User: The target is a transglycosylase SLT domain-containing protein from an Acidimicrobiia bacterium.

Target sequence: MSAVMLGALSYMSASSQSIYPAEVERWRALVLEVFPEDEVHDVLSVMECESYGDPSVRYMEEWGQESVGLLQINEGWLTGWGDEEWAVRGHDGQSVNLEDPSTNLRAAAFIRHYERVNEKDDWSQWACQP

Starting minibinder sequence: DDDDDEDLEELVKFLKELKKKYSKGMFQFLQILAFLFVIKDVDPDIEELKEILQMIAELVEGGMSPEEAFAAAAEAYPDYAPEINAVKEAIQ

In silico complex, binder last:
């Protein structure tokens, strides 16, 4: 395909017709790597409300844990929710970075399946609903 | 790809079965391990993770301390030792 045709195909991509802000829309391809296509709208909708697509957003919760990144993952998932006997502490809290967009999205996918299997609503862990 | 979502669902169903069999505390260690494994790797081997979780659970049920069971699992599955050892250190 010629360079002109490749440019035209890129121009016609679905991302050029987004109803989401550019800050959120930039994550569509990564969301598709993690979630089924039919869930992408729900994920982007929640992302817009939770972080406006900013992977560095941190919010301090009342209990002392932070909610981090694109989908505001609570750090309690890494520590067992403050049960110090069971908390994960290894040397490398540095090896898990919830500000990393891919890590954040994979965490959200896990949590949604975990809630679904426990017969809760798909987005029950999020204040923002799709 | 689309099969990754089905694999994740299968893993979480497996965790639900472990939740029914084991104490709350032991289950929490297994849940944290599964979580760390999934978020670290773009394409995790879900069947191998299930094997690791089952091994640890069976060793503890057989009388091994949780710390010893995680240590044995880290030796048996060295590609996953960083995650396994991170949880093991939390037991101490």
């Amino acid at each position: 395909m010629s360079a002109v045709m490749l440019g035209a195909l890129s121009y016609m991509s679905a991302s050029s017709q987004s109803i989401y802000p550019a800050e959120v829309e930039r994550w569509r391809a990564l969301v598709l790597e993690v979630f089924p296509e039919d869930e992408v709208h729900d994920v982007l909708s929640v992302m817009e409300c939770e972080s406006y697509g900013d992977p560095s957003v941190r919010y301090m919760e009342e209990w002392g844990q932070e909610s981090v990144g694109l989908l505001q993952i609570n750090e309690g998932w890494l520590t067992g929710w403050g049960d110090e006997e069971w908390a994960v502490r290894g040397h490398d809290g540095q090896s898990v970075n919830l500000e990393d967009p891919s890590t954040n999205l994979r965490a959200a996918a896990f949590i949604r399946h975990y809630e679904r299997v426990n017969e809760k609503d798909d987005w029950s862990q999020w204040a923002c609903q799709p | 790809d689309d099969d990754d979502d089905e694999d994740l669902e299968e893993l979480v169903k497996f965790l639900k079965e472990l939740k029914k069999k084991y104490s709350k505390g032991m289950f929490q260690f297994l849940q944290i391990l599964a979580f760390l494994f999934v978020i670290k790797d773009v394409d995790p081997d879900i069947e191998e993770l299930k094997e690791i979780l089952q091994m640890i659970a069976e060793l503890v049920e057989g009388g091994m301390s949780p710390e010893e069971a995680f240590a044995a699992a880290a030796e048996a599955y060295p590609d996953y030792a960083p995650e396994i050892n991170a949880v093991k250190e939390a037991i101490q």

Reply: Every structure and binding outcome discussed here is computed, not measured.

User: What does Val38→Gly do in the binder's second helix?

Reply: Predicted affinity falls sharply from that of the starting design, our reference. Val38 rests against target Phe110, and with glycine the complex cannot be placed confidently. Removing the side chain probably uncovers that ring and loosens the helix.

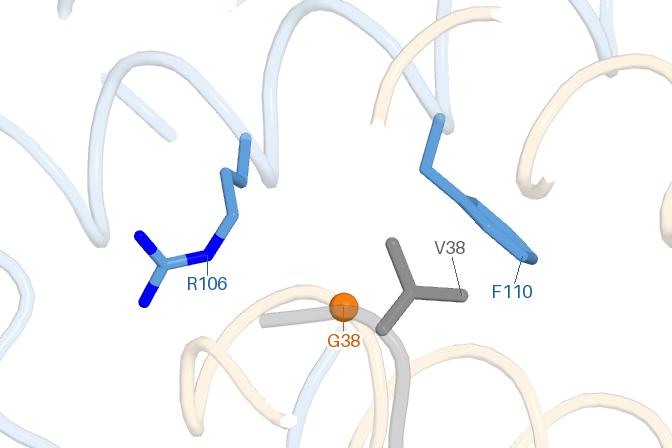
Val38→Gly overlaid on the reference pose near target Arg106 and Phe110, with the old side chain gray, the new orange and target residues blue. Only one of the repeated predictions is pictured each time, with dashes for its possible hydrogen bonds; the description keeps to bonds found in a majority of the models.

User: And Gly25→Leu, earlier in that helix?

Reply: This design is predicted to bind much worse. Gly25 only grazes target Trp86, and the variant has no reliable binding mode. Leucine may be too bulky here, though so faint a contact settles little.

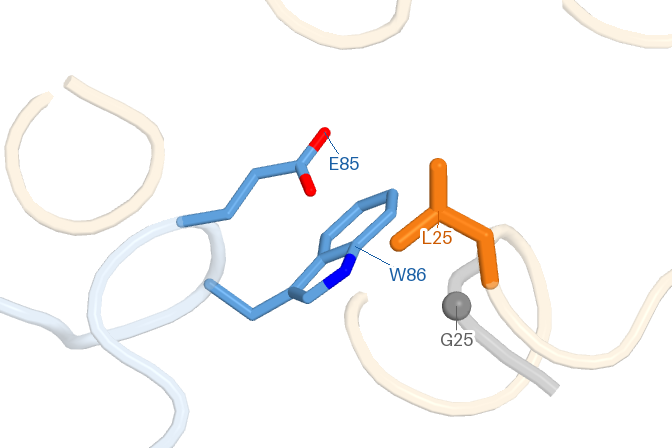
Gly25→Leu overlaid on the reference pose near target Glu85 and Trp86.

User: How does Lys19→Trp fare in the first helix?

Reply: It comes out far behind in the prediction, with an uncertain pose. Lys19 lies at the fringe of target Tyr114 and Asn118. A rigid ring may fit less easily than flexible lysine, but the contacts offer no clear cause.

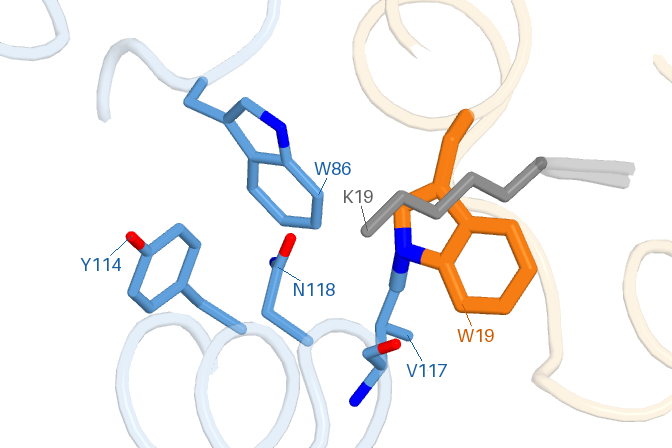
Lys19→Trp with target Trp86, Tyr114, Val117 and Asn118.

User: What about Ala34→Ile in the second helix?

Reply: Predicted affinity decreases steeply. Ala34 sets its methyl group against target Phe110, whereas the isoleucine design finds no dependable placement. The space beside the ring may be too tight for a branched side chain.

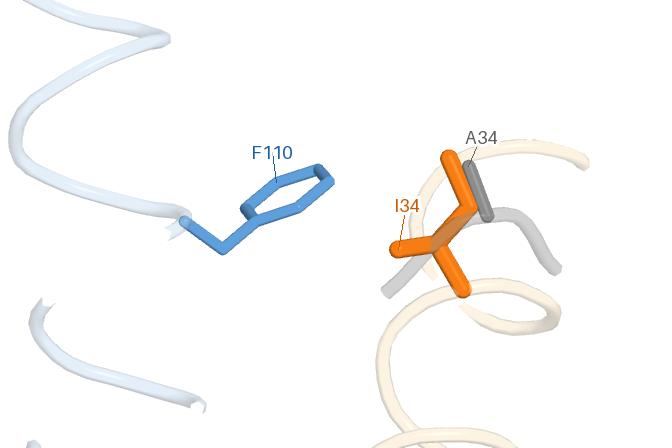
Ala34→Ile overlaid on the reference pose beside target Phe110.

User: What happens with Leu8→Glu and Lys40→Leu together?

Reply: The pair is far inferior by the score, and its pose is unresolved. Binder Leu8 nestles against target Ala109, Phe110 and His113, while the loop residue Lys40 just brushes target Arg106. Burying a charge in place of Leu8 could be costly, but the two effects cannot be separated.

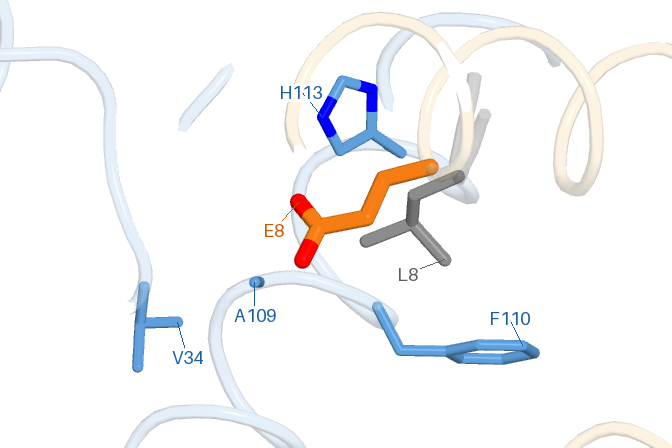
Leu8→Glu overlaid on the reference pose near target Ala109, Phe110 and His113.

User: And Gln31→Leu in the second helix?

Reply: It is predicted to bind worse, with no convincing pose. Gln31 lies against target Trp77 and Tyr114 and hydrogen-bonds to the tyrosine. Leucine is similar in size but cannot make that bond, which may explain the loss.

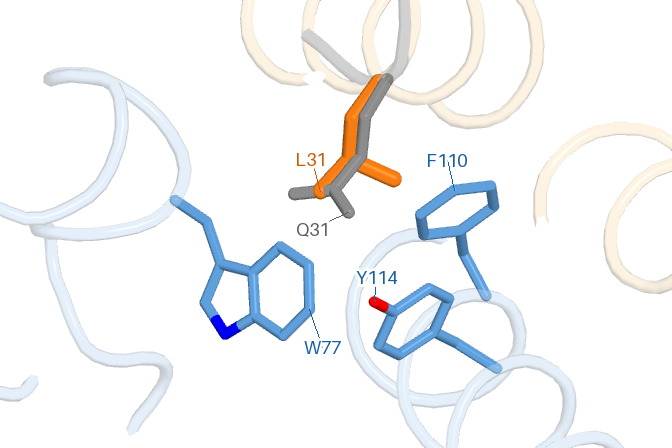
Gln31→Leu with target Trp77, Phe110 and Tyr114.

User: What does Lys40→Ser do alone?

Reply: Predicted affinity rises, making this design the reference. Serine, like lysine, makes only glancing contact with target Arg106, but removing a positive charge beside arginine may ease repulsion. Elsewhere, binder Pro82 gains contact with target His91 and binder Ala90 with target Trp86, while binder Phe27 and Ala34 lose contact with target Tyr114 and Phe110, respectively.

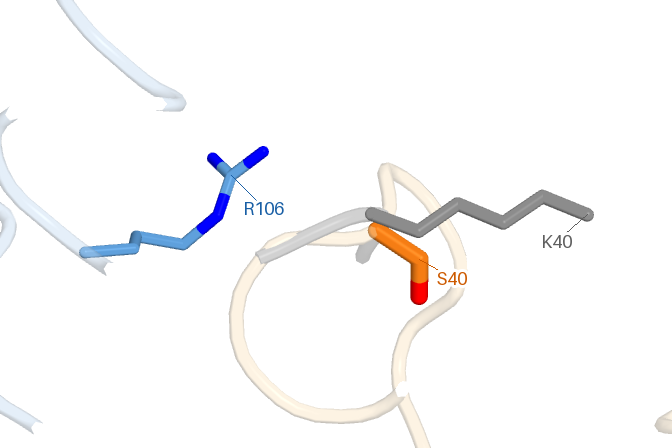
Lys40→Ser beside target Arg106.

User: How about Ile39→Glu, next door?

Reply: The design falls far behind the new reference in the prediction. Ile39 sits against target Thr103 and Ala107, and glutamate leaves the pose in doubt. This patch seems to need a nonpolar side chain of suitable shape.

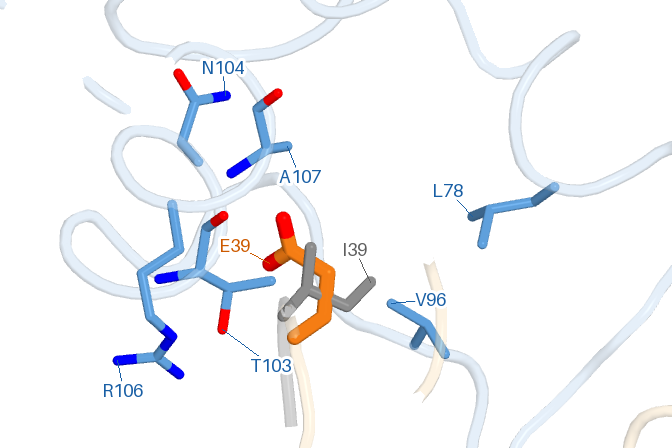
Ile39→Glu overlaid on the reference pose near target Thr103, Arg106 and Ala107.

User: What comes of Asp1→Asn with Leu36→Arg?

Reply: This design is superior by the score and becomes the reference, retaining Ser40. At the binder's tip, Asp1 skims target Leu32, whereas Asn1 forms a backbone hydrogen bond with target Glu33. In the second helix, Leu36 leans on target Val88, whereas Arg36 lightly touches target Leu78, Gln94 and Val96. Binder Phe29 picks up the Val88 contact, though others disappear, including binder Gln28's hydrogen bond to the target Gly80 backbone. Both substitutions make the binder less negative, which may suit this acidic target, but neither can be credited alone.

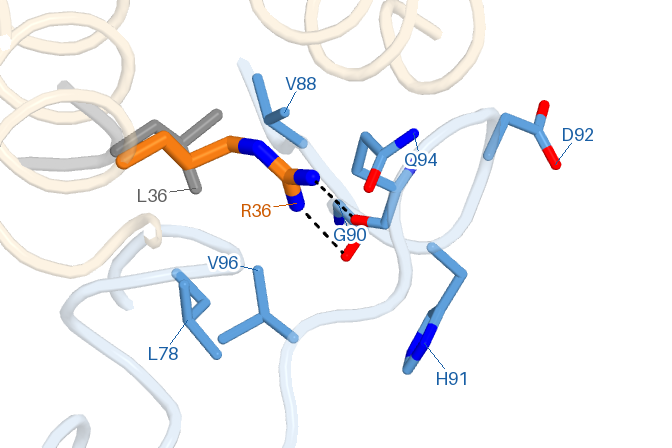
Leu36→Arg with target Leu78, Val88, Gln94 and Val96.

User: And Ala34→Gly with Arg36→Lys?

Reply: Predicted affinity drops a long way, and no trustworthy pose emerges. In the reference, binder Ala34 again meets target Phe110. Glycine removes that packing and may weaken the helix, while lysine keeps arginine's charge but has fewer hydrogen-bonding options. Either could be responsible.

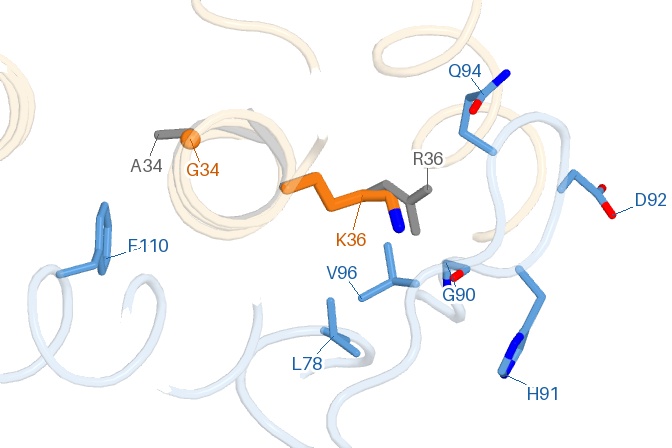
Ala34→Gly and Arg36→Lys overlaid on the reference pose near target Leu78, Gln94, Val96 and Phe110.

User: What is the effect of Ile39→Ala?

Reply: The design is predicted to bind far worse, without a settled pose. Ile39 now contacts target Val96, Thr103, Arg106 and Ala107, and its backbone hydrogen-bonds to Arg106. Alanine probably underfills the site. Together with the glutamate result, this suggests that both bulk and nonpolar character matter.

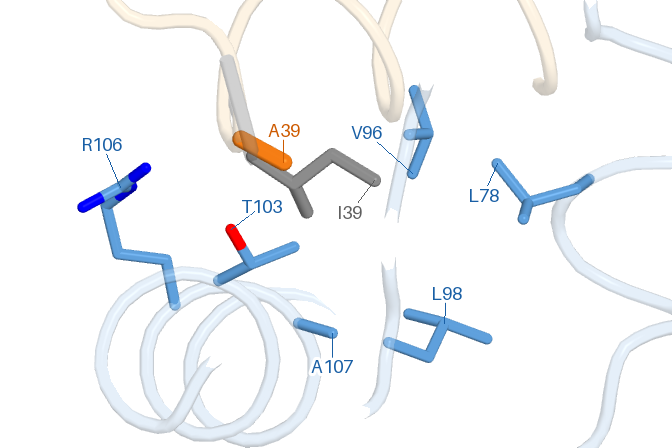
Ile39→Ala overlaid on the reference pose near target Val96, Thr103, Arg106 and Ala107.

User: How do Gln28→His and Phe35→Trp fare together?

Reply: They come out far behind in the prediction, with the placement unclear. Binder Gln28 touches target Gly80 and hydrogen-bonds to the target Trp86 backbone. Binder Phe35 occupies a hydrophobic pocket of target Trp77, Leu78, Ala107, Phe110 and Ile111. Tryptophan could overfill it, or histidine could miss the hydrogen bond.

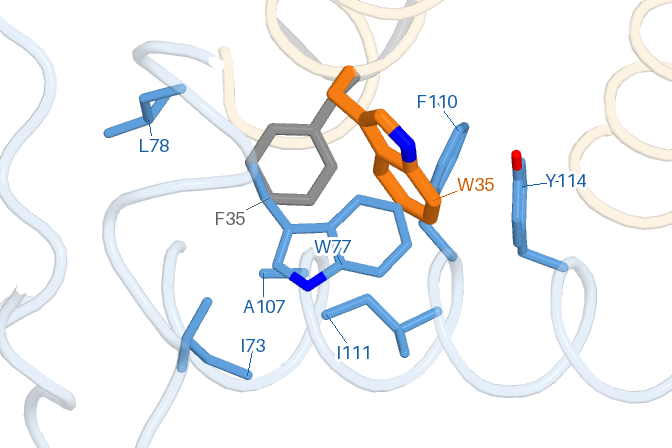
Phe35→Trp overlaid on the reference pose among target Trp77, Leu78, Ala107, Phe110 and Ile111.

User: What about Leu8→Phe with Lys19→Met?

Reply: Predicted affinity decreases greatly, and the pose is unreliable. Phenylalanine may crowd Leu8's seat on target Ala109, Phe110 and His113, while methionine removes a charge near target Tyr114 and Asn118. Since Lys19→Trp also scores poorly, the blame need not lie with position 8.

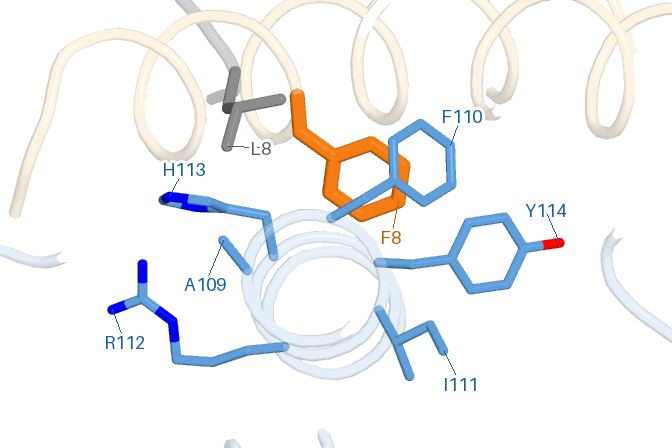
Leu8→Phe overlaid on the reference pose near target Ala109, Phe110 and His113.

User: And Arg36→Asp with Ile39→Phe?

Reply: By the score this design is greatly inferior, and it lacks a credible pose. Aspartate reverses the charge near target Gln94 and Val96, and phenylalanine may not fit isoleucine's place against target Thr103 and Ala107. Their separate contributions are unknown.

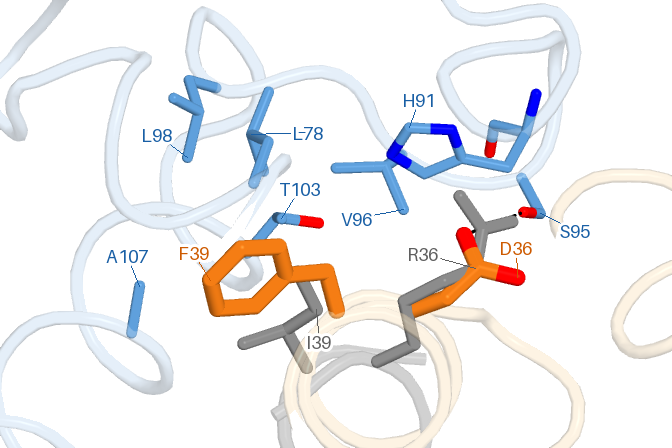
Arg36→Asp and Ile39→Phe with target Leu78, Ser95, Val96, Thr103 and Ala107.

User: What does Phe35→Tyr do?

Reply: Predicted affinity falls steeply, and the binding mode becomes uncertain. Tyrosine adds only a hydroxyl, so the pocket around target Trp77, Ala107 and Ile111 apparently lacks room or a polar partner for it.

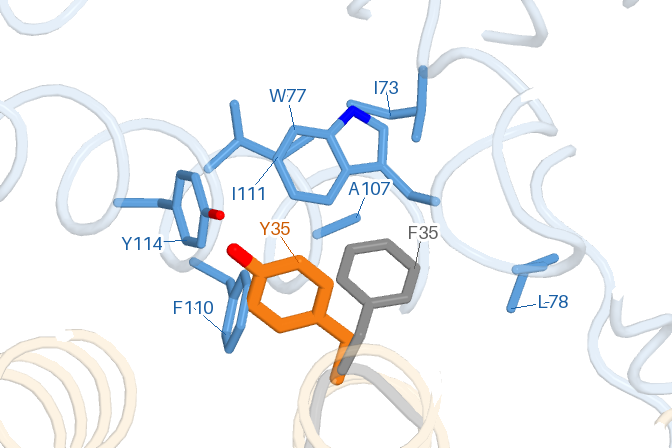
Phe35→Tyr overlaid on the reference pose among target Trp77, Leu78, Ala107, Phe110 and Ile111.

User: How about Glu9→Asn in the first helix?

Reply: Predicted affinity is essentially unchanged, so the reference keeps Glu9. Both side chains rest against target His113, suggesting that this contact does not depend on a negative charge.

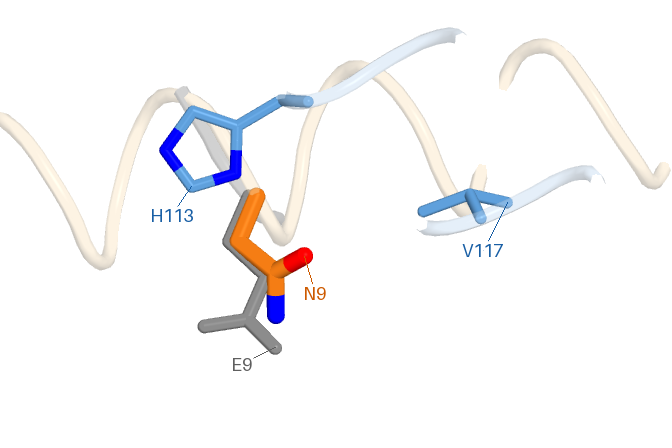
Glu9→Asn with target His113 and Val117.

User: And Ala90→Gln in the fifth helix?

Reply: It is predicted to bind better and becomes the reference. Ala90 simply touches target Val88, whereas Gln90 hydrogen-bonds to the backbones of target Leu78 and Arg89, adds a backbone-to-backbone bond with Arg89, and lies against target His91. Its longer, polar side chain probably suits these exposed backbone groups. Binder Val38, Glu89 and Gln92 also gain contacts with target Arg106, Arg89 and Ala87, respectively, while binder Ile32 and Ile39 lose theirs with target Val88 and Val96.

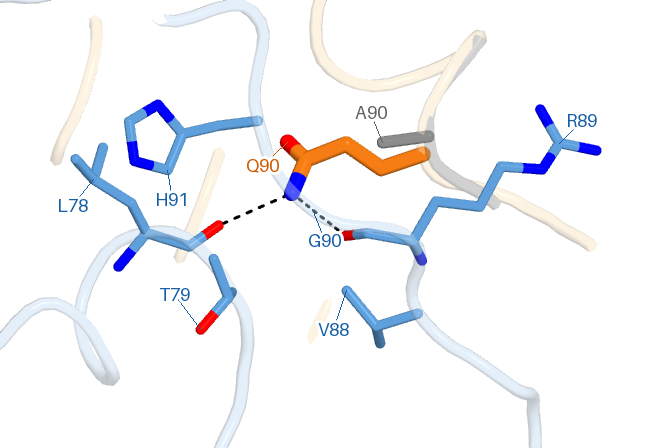
Ala90→Gln with target Leu78, Val88, Arg89 and His91.

User: Which design is best overall?

Reply: The one combining Asp1→Asn, Leu36→Arg, Lys40→Ser and Ala90→Gln. It is predicted to bind far better than the start, with a confidently modelled interface.

Final sequence: NDDDDEDLEELVKFLKELKKKYSKGMFQFLQILAFRFVISDVDPDIEELKEILQMIAELVEGGMSPEEAFAAAAEAYPDYAPEINAVKEQIQ

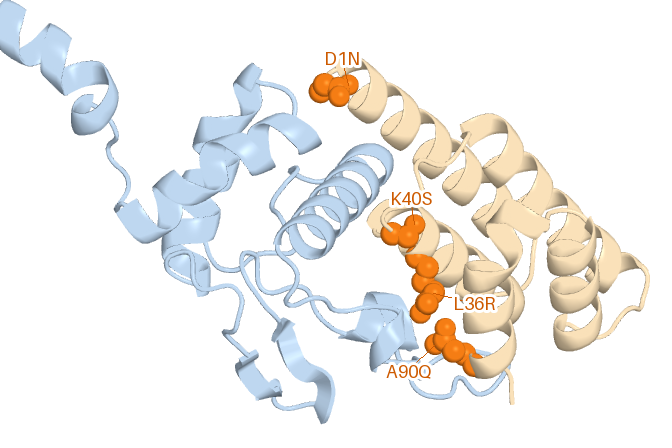
The whole final complex, with the target pale blue, the binder pale orange and side chains that differ from the start as orange spheres.

User: What does this target want from a binder?

Reply: The predictions favor a closely fitted hydrophobic core. On the binder, that means phenylalanine at 35 in the pocket beside target Trp77, isoleucine at 39 against target Thr103 and Ala107, and small Ala34 and branched Val38 against target Phe110. Binder Leu8, Val12 and Leu15 also cover that ring, though none is tested alone. Binder Gln31 adds a hydrogen bond to target Tyr114.

Around the core, the predictions favor polar residues: serine at binder position 40 beside target Arg106, and glutamine at 90 to reach the target's backbone. Binder Arg36 hydrogen-bonds to target Ser95 in the final model, but its predicted benefit is seen only alongside Asn1. Binder position 9 accepts glutamate or asparagine.

The predictions argue against trimming binder positions 38 or 39, putting a charge at 39, enlarging 34, adding a hydroxyl at 35 or removing the amide at 31. They also disfavor bulky hydrophobic replacements for binder Lys19 and Gly25, even though these residues make little contact with the target.